Researcher: The target is ribonuclease VapC from an unclassified Brevundimonas: MFLLDTNAISEPKRARPDPVVVRWLNDQLLSDLYLSVITVGELRRGIVRLEPSRRRDDLDYWLAELILRFDERILPIDLGVTERWASLAEAQRAAGQASEMADEMIAATAHVHGLTIVTRNTRHFEHTGCRVLSPWSA

The starting binder is this nanobody, numbered sequentially along its chain: QVQLQESGGGLVQPGGSLRLSCAASGSDFGWDTVGWYRQAPGKQREPVAISQGFFQPEYAEPVKGRFTISRDNAQNKVYLQMNSLKPEDTAVYYCWLREFGSPSSSWGQGTQVTVSS

Modelled complex:
């Protein structure tokens, strides 16, 4: 069961996708894949920053299908996640390992739901105690 | 660029069976919508069987109970098992794929199925 970060889910939409990452995604059952609402928000923000264009319209269509197909597997930031985030964030601050709130929320979500984080940026989650996987080629 | 290649068509007597195969390349097959369409001479191309990953397959009414679509995501292949074939099943059968997150679809070149005495 995997929680995909923004880079992982968006890799197929890059101009030059890493074929190893695309194959890894293709090998997964969609039912094993999860997103945070944070990730959906980051994707939407990236799209709204673009000038009106065919590219922007294509990404809008893609994000709409993503939301539809993931449905309840788009995990909210609810009370349980927020409480786990508080513990995680303070532990990281006290250890001098503070990170972006978005990454901390992703880590808290992964903890609460027992998910493995799939990311290019494994160092962002190094001190979170989460299981982390990078499908990018070495 | 998605490419689709069908095989397994041929001539069969009424009541017979055939199994069509489609190999896909260049696609995100596990997330894609895939299926089979057919076109009889002088008719419009029509859907036969559609698989949307983890959902139950959808079948055209004339083939329900006789045809079965299946997919092998590891090998990027989709199959159509056609049983109890009738002369009205005679058509060119096309593999079809729509990539996740795209409104565009891809077609194979087609394979002829002929049901005749």
């Amino acid at each position: 069961m995997f929680l995909l970060d923004t880079n992982a889910i968006s890799e197929p939409k890059r101009a030059r996708p890493d074929p190893v990452v695309v194959r890894w995604l293709n090998d997964q059952l969609l039912s094993d894949l999860y997103l945070s609402v944070i990730t959906v928000g980051e994707l939407r923000r990236g799209i709204v920053r673009l000038e009106p264009s065919r590219r922007r319209d294509d990404l809008d269509y893609w994000l709409a299908e993503l939301i539809l197909r993931f449905d309840e597997r788009i995990l909210p930031i609810d009370l349980g996640v927020t409480e786990r985030w508080a513990s995680l964030a303070e532990a990281q601050r006290a250890a001098g390992q503070a990170s972006e709130m978005a990454d901390e929320m992703i880590a808290a979500t992964a903890h609460v739901h027992g998910l493995t984080i799939v990311t290019r940026n494994t160092r962002h989650f190094e001190h979170t105690g989460c299981r982390v996987l990078s499908p990018w080629s070495a | 660029q998605v490419q689709l290649q069908e095989s397994g068509g041929g001539l069969v007597q009424p009541g017979g069976s055939l199994r069509l195969s489609c190999a896909a390349s260049g696609s995100d097959f596990g997330w894609d919508t895939v299926g089979w369409y057919r076109q009889a001479p002088g008719k419009q191309r029509e859907p036969v069987a559609i698989s949307q990953g983890f959902f139950q397959p959808e079948y055209a009414e004339p083939v329900k109970g006789r045809f079965t679509i299946s997919r092998d995501n590891a090998q990027n292949k989709v199959y159509l098992q056609m049983n109890s074939l009738k002369p009205e099943d005679t058509a060119v059968y096309y593999c079809w794929l729509r990539e996740f997150g795209s409104p565009s679809s891809s077609w194979g070149q087609g394979t002829q199925v002929t049901v005749s005495s």

Modeller: All structures and binding effects here are computed predictions, not experimental measurements.

Researcher: Could G101V/S102E in CDR3 boost the binder's affinity?

Modeller: No, it is predicted to reduce binding. The replacements exchange a flexible glycine for a branched valine and add a negative charge. Neither the starting binder nor this variant can be placed reliably on the target, so contacts cannot explain the loss. The start remains the parent sequence.

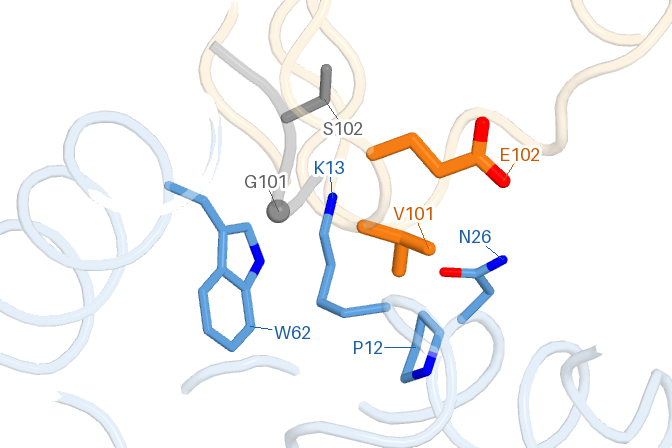
G101V/S102E near target P12, K13, N26 and W62, with the old binder overlaid on the new pose, old side chains gray, new ones orange and target residues blue. In every panel, a dashed line is a polar contact in that particular model; the description keeps to bonds found in a majority of the models.

Researcher: Is F100P/S102D, also in CDR3, favourable or unfavourable?

Modeller: Unfavourable, by prediction. Proline removes an aromatic ring and restricts the backbone, while aspartate adds charge. The binding mode is still uncertain, leaving the cause open, and both are dropped.

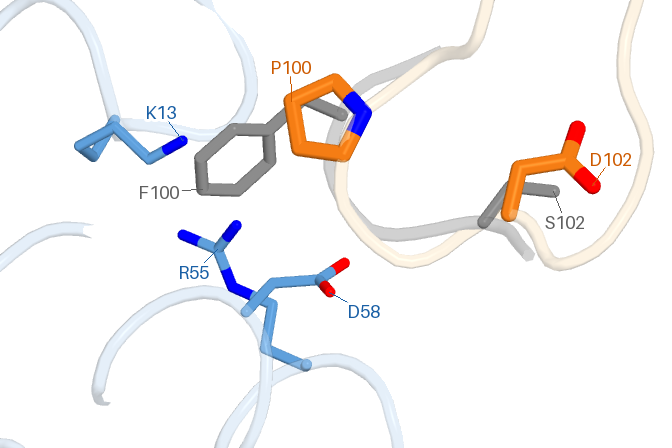
F100P/S102D near target K13, R55 and D58, with the old binder overlaid on the new pose.

Researcher: How does S102Q/P103Y affect recognition of the target?

Modeller: Predicted recognition suffers. CDR3 gains larger side chains and loses a proline's rigidity, but there is no dependable interface to interpret before or after. The parent sequence stands.

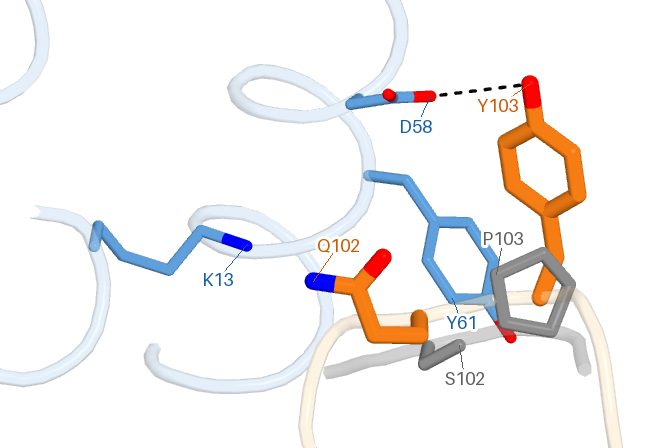
S102Q/P103Y with target K13, D58 and Y61.

Researcher: Could D28L in CDR1 strengthen binding?

Modeller: Yes, predicted binding improves greatly. The binder now takes a well-defined position, with its L28 resting against target P12, L25 and N26. Leucine plausibly suits this largely nonpolar helical patch, where burying an aspartate would be costly. This variant becomes the parent sequence.

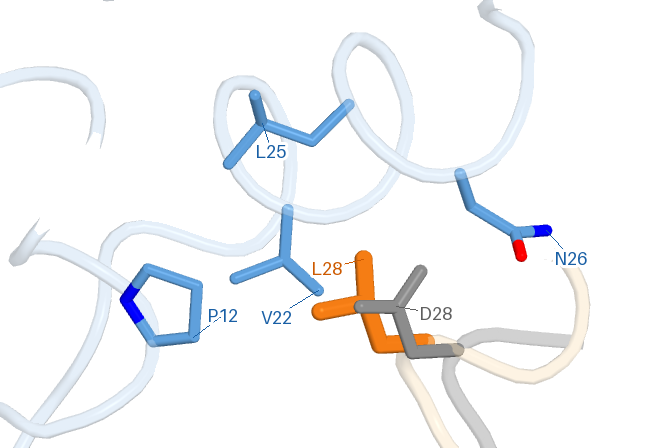
D28L with target P12, V22, L25 and N26.

Researcher: Would you call S27T/F100L favourable or unfavourable?

Modeller: Strongly unfavourable in the predictions. In the parent sequence, S27 in CDR1 only grazes target V22 and N26, while F100 lies against target W62, E65, L66 and R69. The variant has no clear placement and is set aside. Losing the ring's broad contact is a plausible cause, though the threonine may contribute.

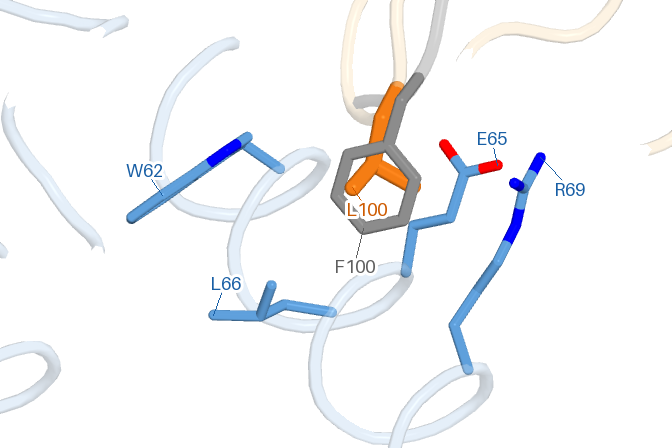
F100L with target W62, E65, L66 and R69.

Researcher: Help me understand what S104R does to recognition.

Modeller: Predicted recognition looks essentially the same. Neither serine nor arginine at this CDR3 position keeps in contact with the target, which may be why the extra size and charge matter little. S104 stays.

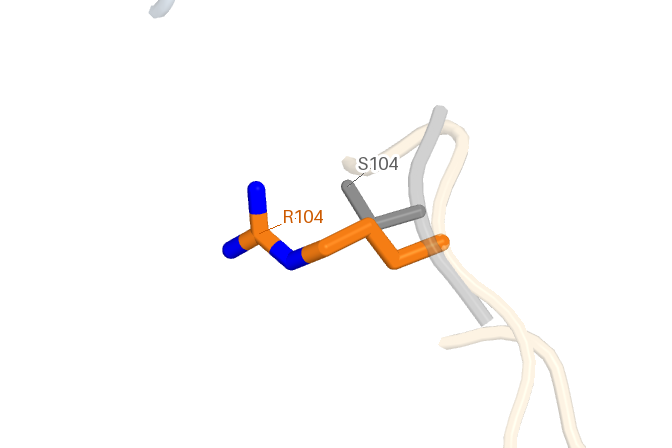
S104R, with no target residue close enough to show.

Researcher: Might F100Y/G101D raise affinity?

Modeller: No, it is expected to weaken binding greatly. Binder F100 has its helical contact patch, and G101 makes a backbone hydrogen bond to target E65, but the variant no longer docks convincingly. Aspartate could be repelled by that glutamate, or tyrosine's hydroxyl could fit poorly. Neither is kept.

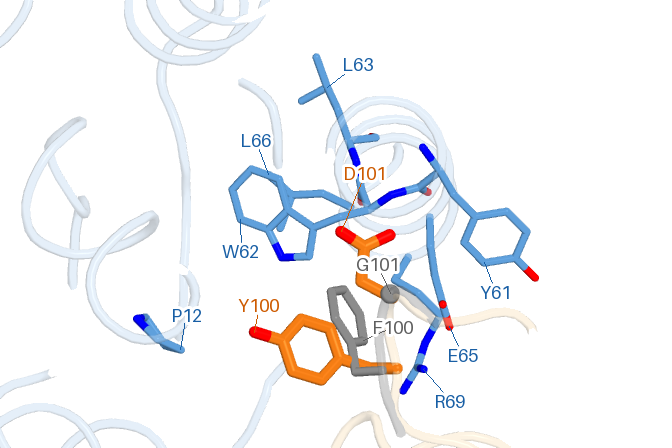
F100Y/G101D overlaid on the earlier pose, with target residues including W62, E65, L66 and R69.

Researcher: Is F55Y in CDR2 favourable or unfavourable for binding?

Modeller: Favourable, as modelled. Binder F55 has no persistent target contact, whereas tyrosine just reaches target R69. Its hydroxyl may offer the arginine a polar partner, though so light a contact is only a tentative explanation. Y55 joins the parent sequence.

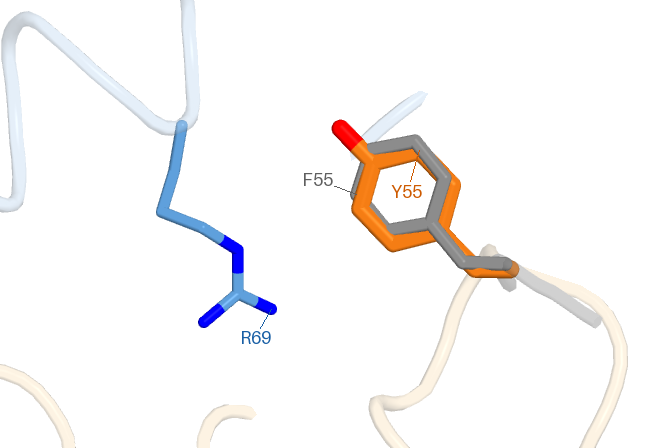
F55Y with target R69.

Researcher: What happens to recognition with G30S/F100I?

Modeller: It is predicted to suffer badly. In CDR1, serine keeps glycine's backbone hydrogen bond to target N26 and adds further bonds and packing there. In CDR3, however, isoleucine retains target E65 and R69 while losing W62 and L66. The lost hydrophobic contact may outweigh the polar gains, although the two effects are not separated. Both are discarded.

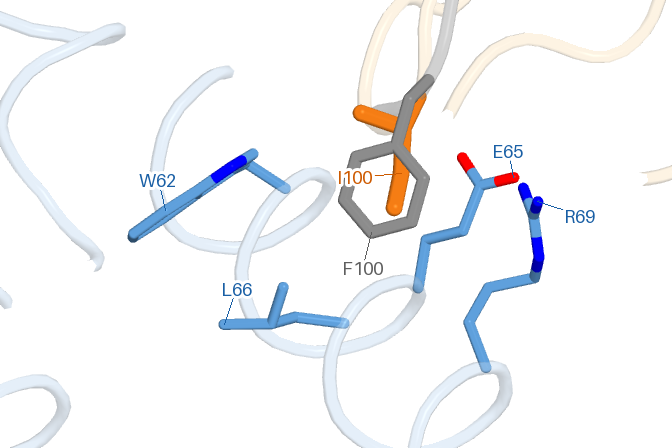
F100I with target W62, E65, L66 and R69.

Researcher: Could F100Y/G101K improve binding?

Modeller: No, computed binding falls sharply, so the parent sequence stands. Its F100 packing and G101 bond to target E65 give way to an uncertain pose. Since either charge at binder position 101 fares poorly, repulsion alone cannot explain both variants. The shared tyrosine or the loss of glycine could.

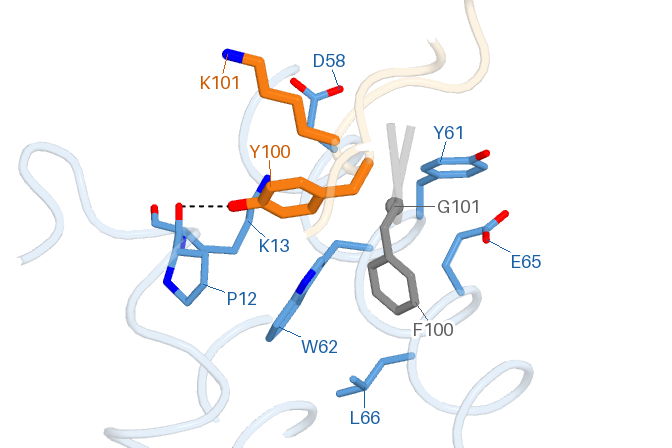
F100Y/G101K with target residues including Y61, W62, E65 and L66.

Researcher: Tell me whether G30L/W31Y in CDR1 is favourable or unfavourable.

Modeller: Very unfavourable, by prediction. Binder G30 bonds to target N26, while W31 nestles among target I9, L25, L30, L33 and F70 and hydrogen-bonds to the L25 backbone. The variant cannot be positioned reliably and is dropped. Tyrosine may underfill that hydrophobic pocket, and leucine may crowd the loop.

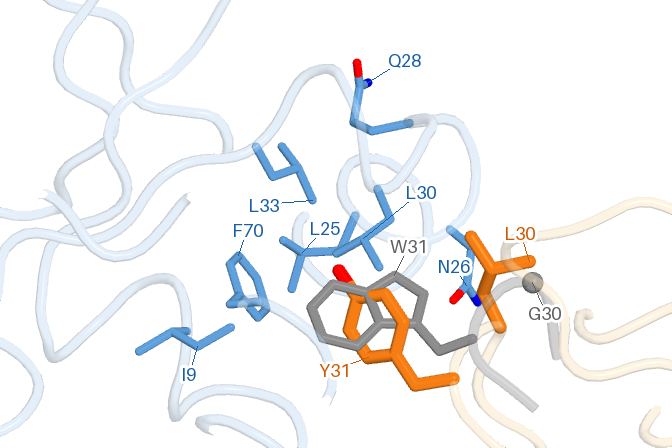
G30L/W31Y with target residues including I9, L25, N26, L30, L33 and F70.

Researcher: How does the binder recognise the target after T33D/Q56S?

Modeller: Predicted recognition improves. T33 in CDR1 only brushes target R69, whereas aspartate forms a salt bridge with it, despite lying near the like-charged target E65. Position 56 in CDR2 has no lasting contact either way. Binder Y55 also gains packing against R69, while binder F54 loses it with target S31. Better engagement of the arginine may explain the gain, but neither replacement is isolated. Both carry forward.

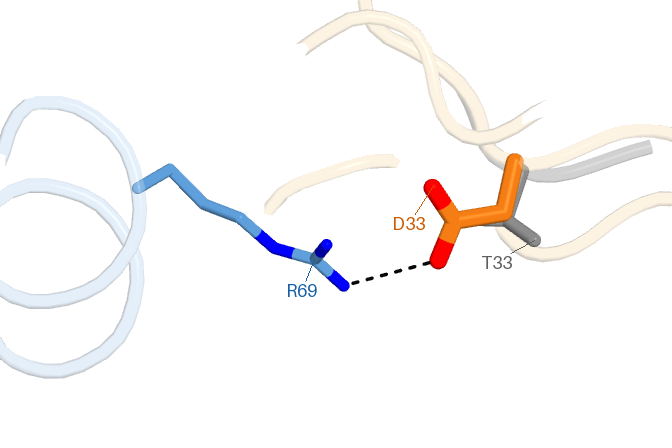
T33D with target R69.

Researcher: Could G30D increase affinity?

Modeller: No, a large loss is predicted. Binder G30 bonds through its backbone to target N26, and with aspartate the whole placement becomes uncertain. This single replacement suggests that the site tolerates added bulk or charge poorly, or needs glycine's backbone freedom. G30 stays.

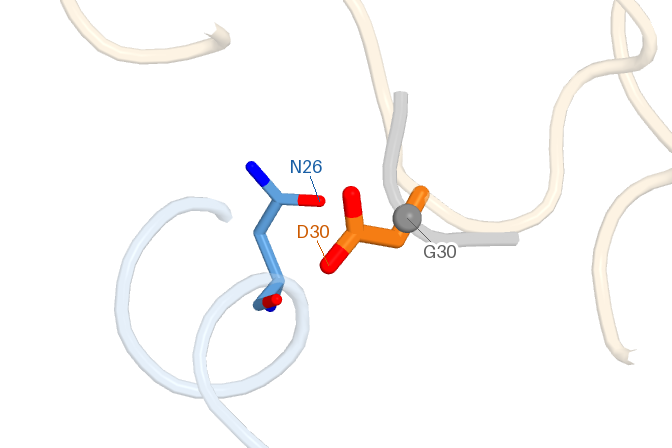
G30D with target N26.

Researcher: Is Q52K in CDR2 favourable or unfavourable?

Modeller: Neither; it is predicted to be neutral. Glutamine skims target R69 and lysine makes no consistent contact, so that slight interaction seems dispensable. The parent sequence is unchanged.

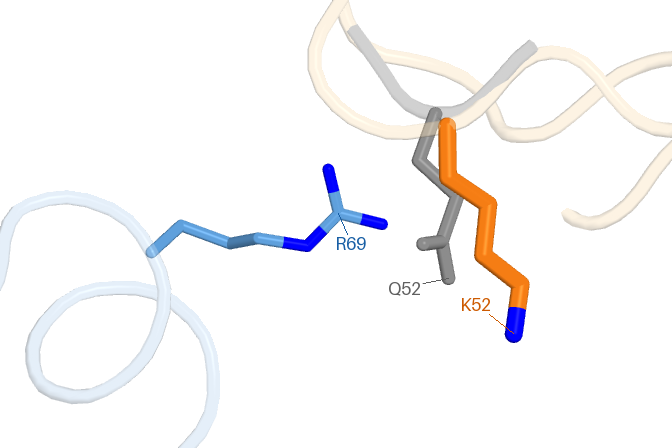
Q52K with target R69.

Researcher: What is the effect of F29Y/F54V on recognition?

Modeller: Modelled recognition suffers greatly. F54 in CDR2 contacts target L30, R69 and F70, but valine reaches only L30. In CDR1, Y29 leans on target V22 and N26 in place of F29's backbone bond to N26. Binder L28 picks up such a bond but loses its packing with target P12, V22 and L25. Both loops thus seem to give up hydrophobic contact, and neither replacement is kept.

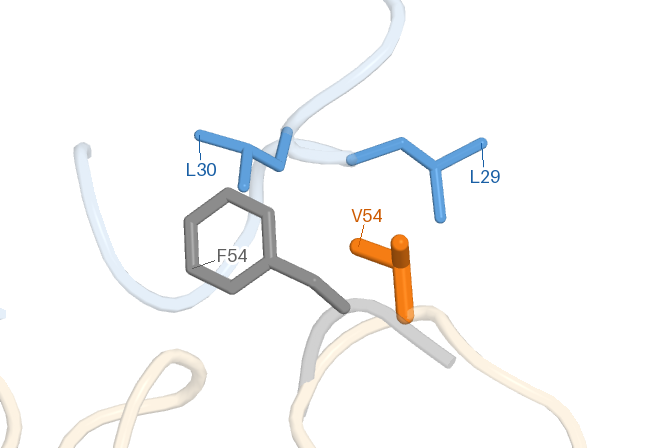
F54V near target L29 and L30, with the old binder overlaid on the new pose.

Researcher: Might S27G tighten binding?

Modeller: No, it is expected to weaken it. Serine's faint contacts with target V22 and N26 disappear, as does the packing of binder L28 on target V22 and of binder W31 on target L25. Glycine may loosen CDR1 and unsettle those neighbours. S27 stays.

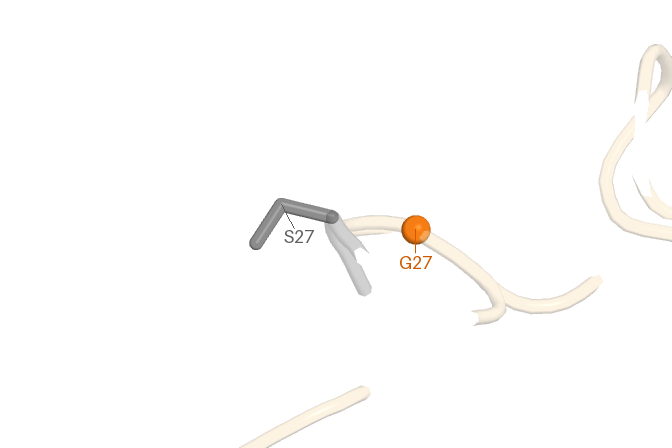
S27G, with the old binder overlaid on the new pose and no target residue close enough to show.

Researcher: Is Q52K/G53A in CDR2 favourable or unfavourable?

Modeller: Favourable, as predicted, and both are kept. Lysine again gives up glutamine's light contact with target R69, while alanine, like glycine, only grazes target L30. Since Q52K alone looks neutral, G53A appears to make the difference, alone or together with lysine. The contacts do not show why; alanine might steady the loop.

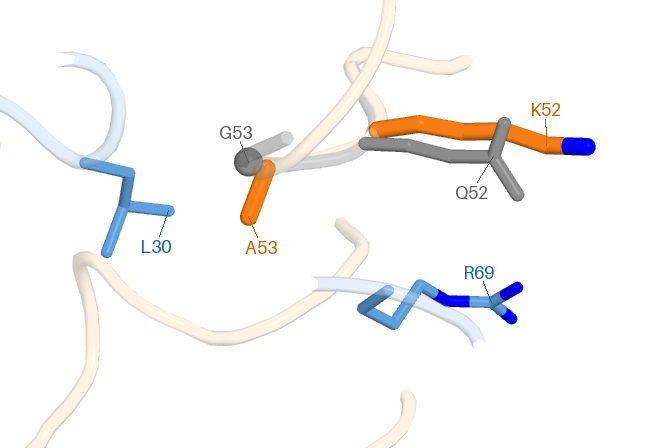
Q52K/G53A with target L30 and R69.

Researcher: Which design is best overall?

Modeller: The one carrying D28L/T33D/Q52K/G53A/F55Y/Q56S, which has a confidently modelled interface and far better predicted binding than the start: QVQLQESGGGLVQPGGSLRLSCAASGSLFGWDDVGWYRQAPGKQREPVAISKAFYSPEYAEPVKGRFTISRDNAQNKVYLQMNSLKPEDTAVYYCWLREFGSPSSSWGQGTQVTVSS

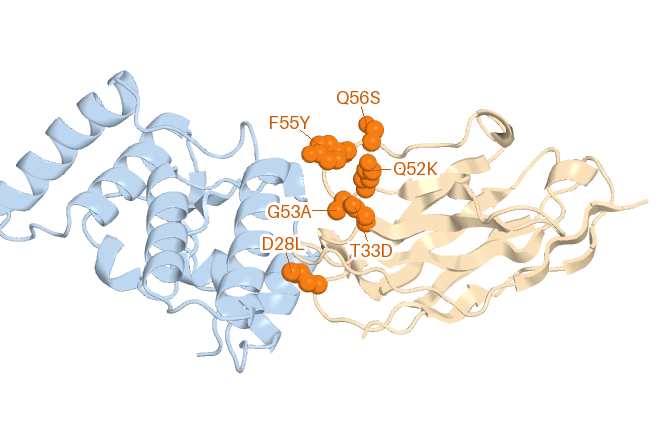
The final complex, with the target pale blue, the binder pale orange and side chains that differ from the start as orange spheres.

Researcher: What does this target want from a binder?

Modeller: The predictions favour hydrophobic side chains from all three CDRs against a mostly helical surface. Binder L28, the clearest single gain, covers target P12, V22, L25 and N26. Large aromatics supply much of the rest: binder W31 in the pocket around target L25 and F70, F54 against target L30, R69 and F70, and F100 across target W62 and L66. Binder P103 also rests on target Y61.

Polar contacts surround these. Binder Y55 hydrogen-bonds to target R69, and binder R98 forms a salt bridge with target E65. Binder D33 is retained, though its salt bridge is not among the final contacts. The backbones of binder F29, G30 and framework N73 bond to target N26, that of framework A74 to target R23, and that of G101 to target E65.

In the binder, the predictions therefore favour keeping serine at 27, glycine at 30 and 101, and alanine at 53 alongside K52. They argue against aspartate at 28 or 30 and glycine at 27. Replacing F29, W31, F54, F100 or G101 also looks risky, although that evidence comes only from paired replacements.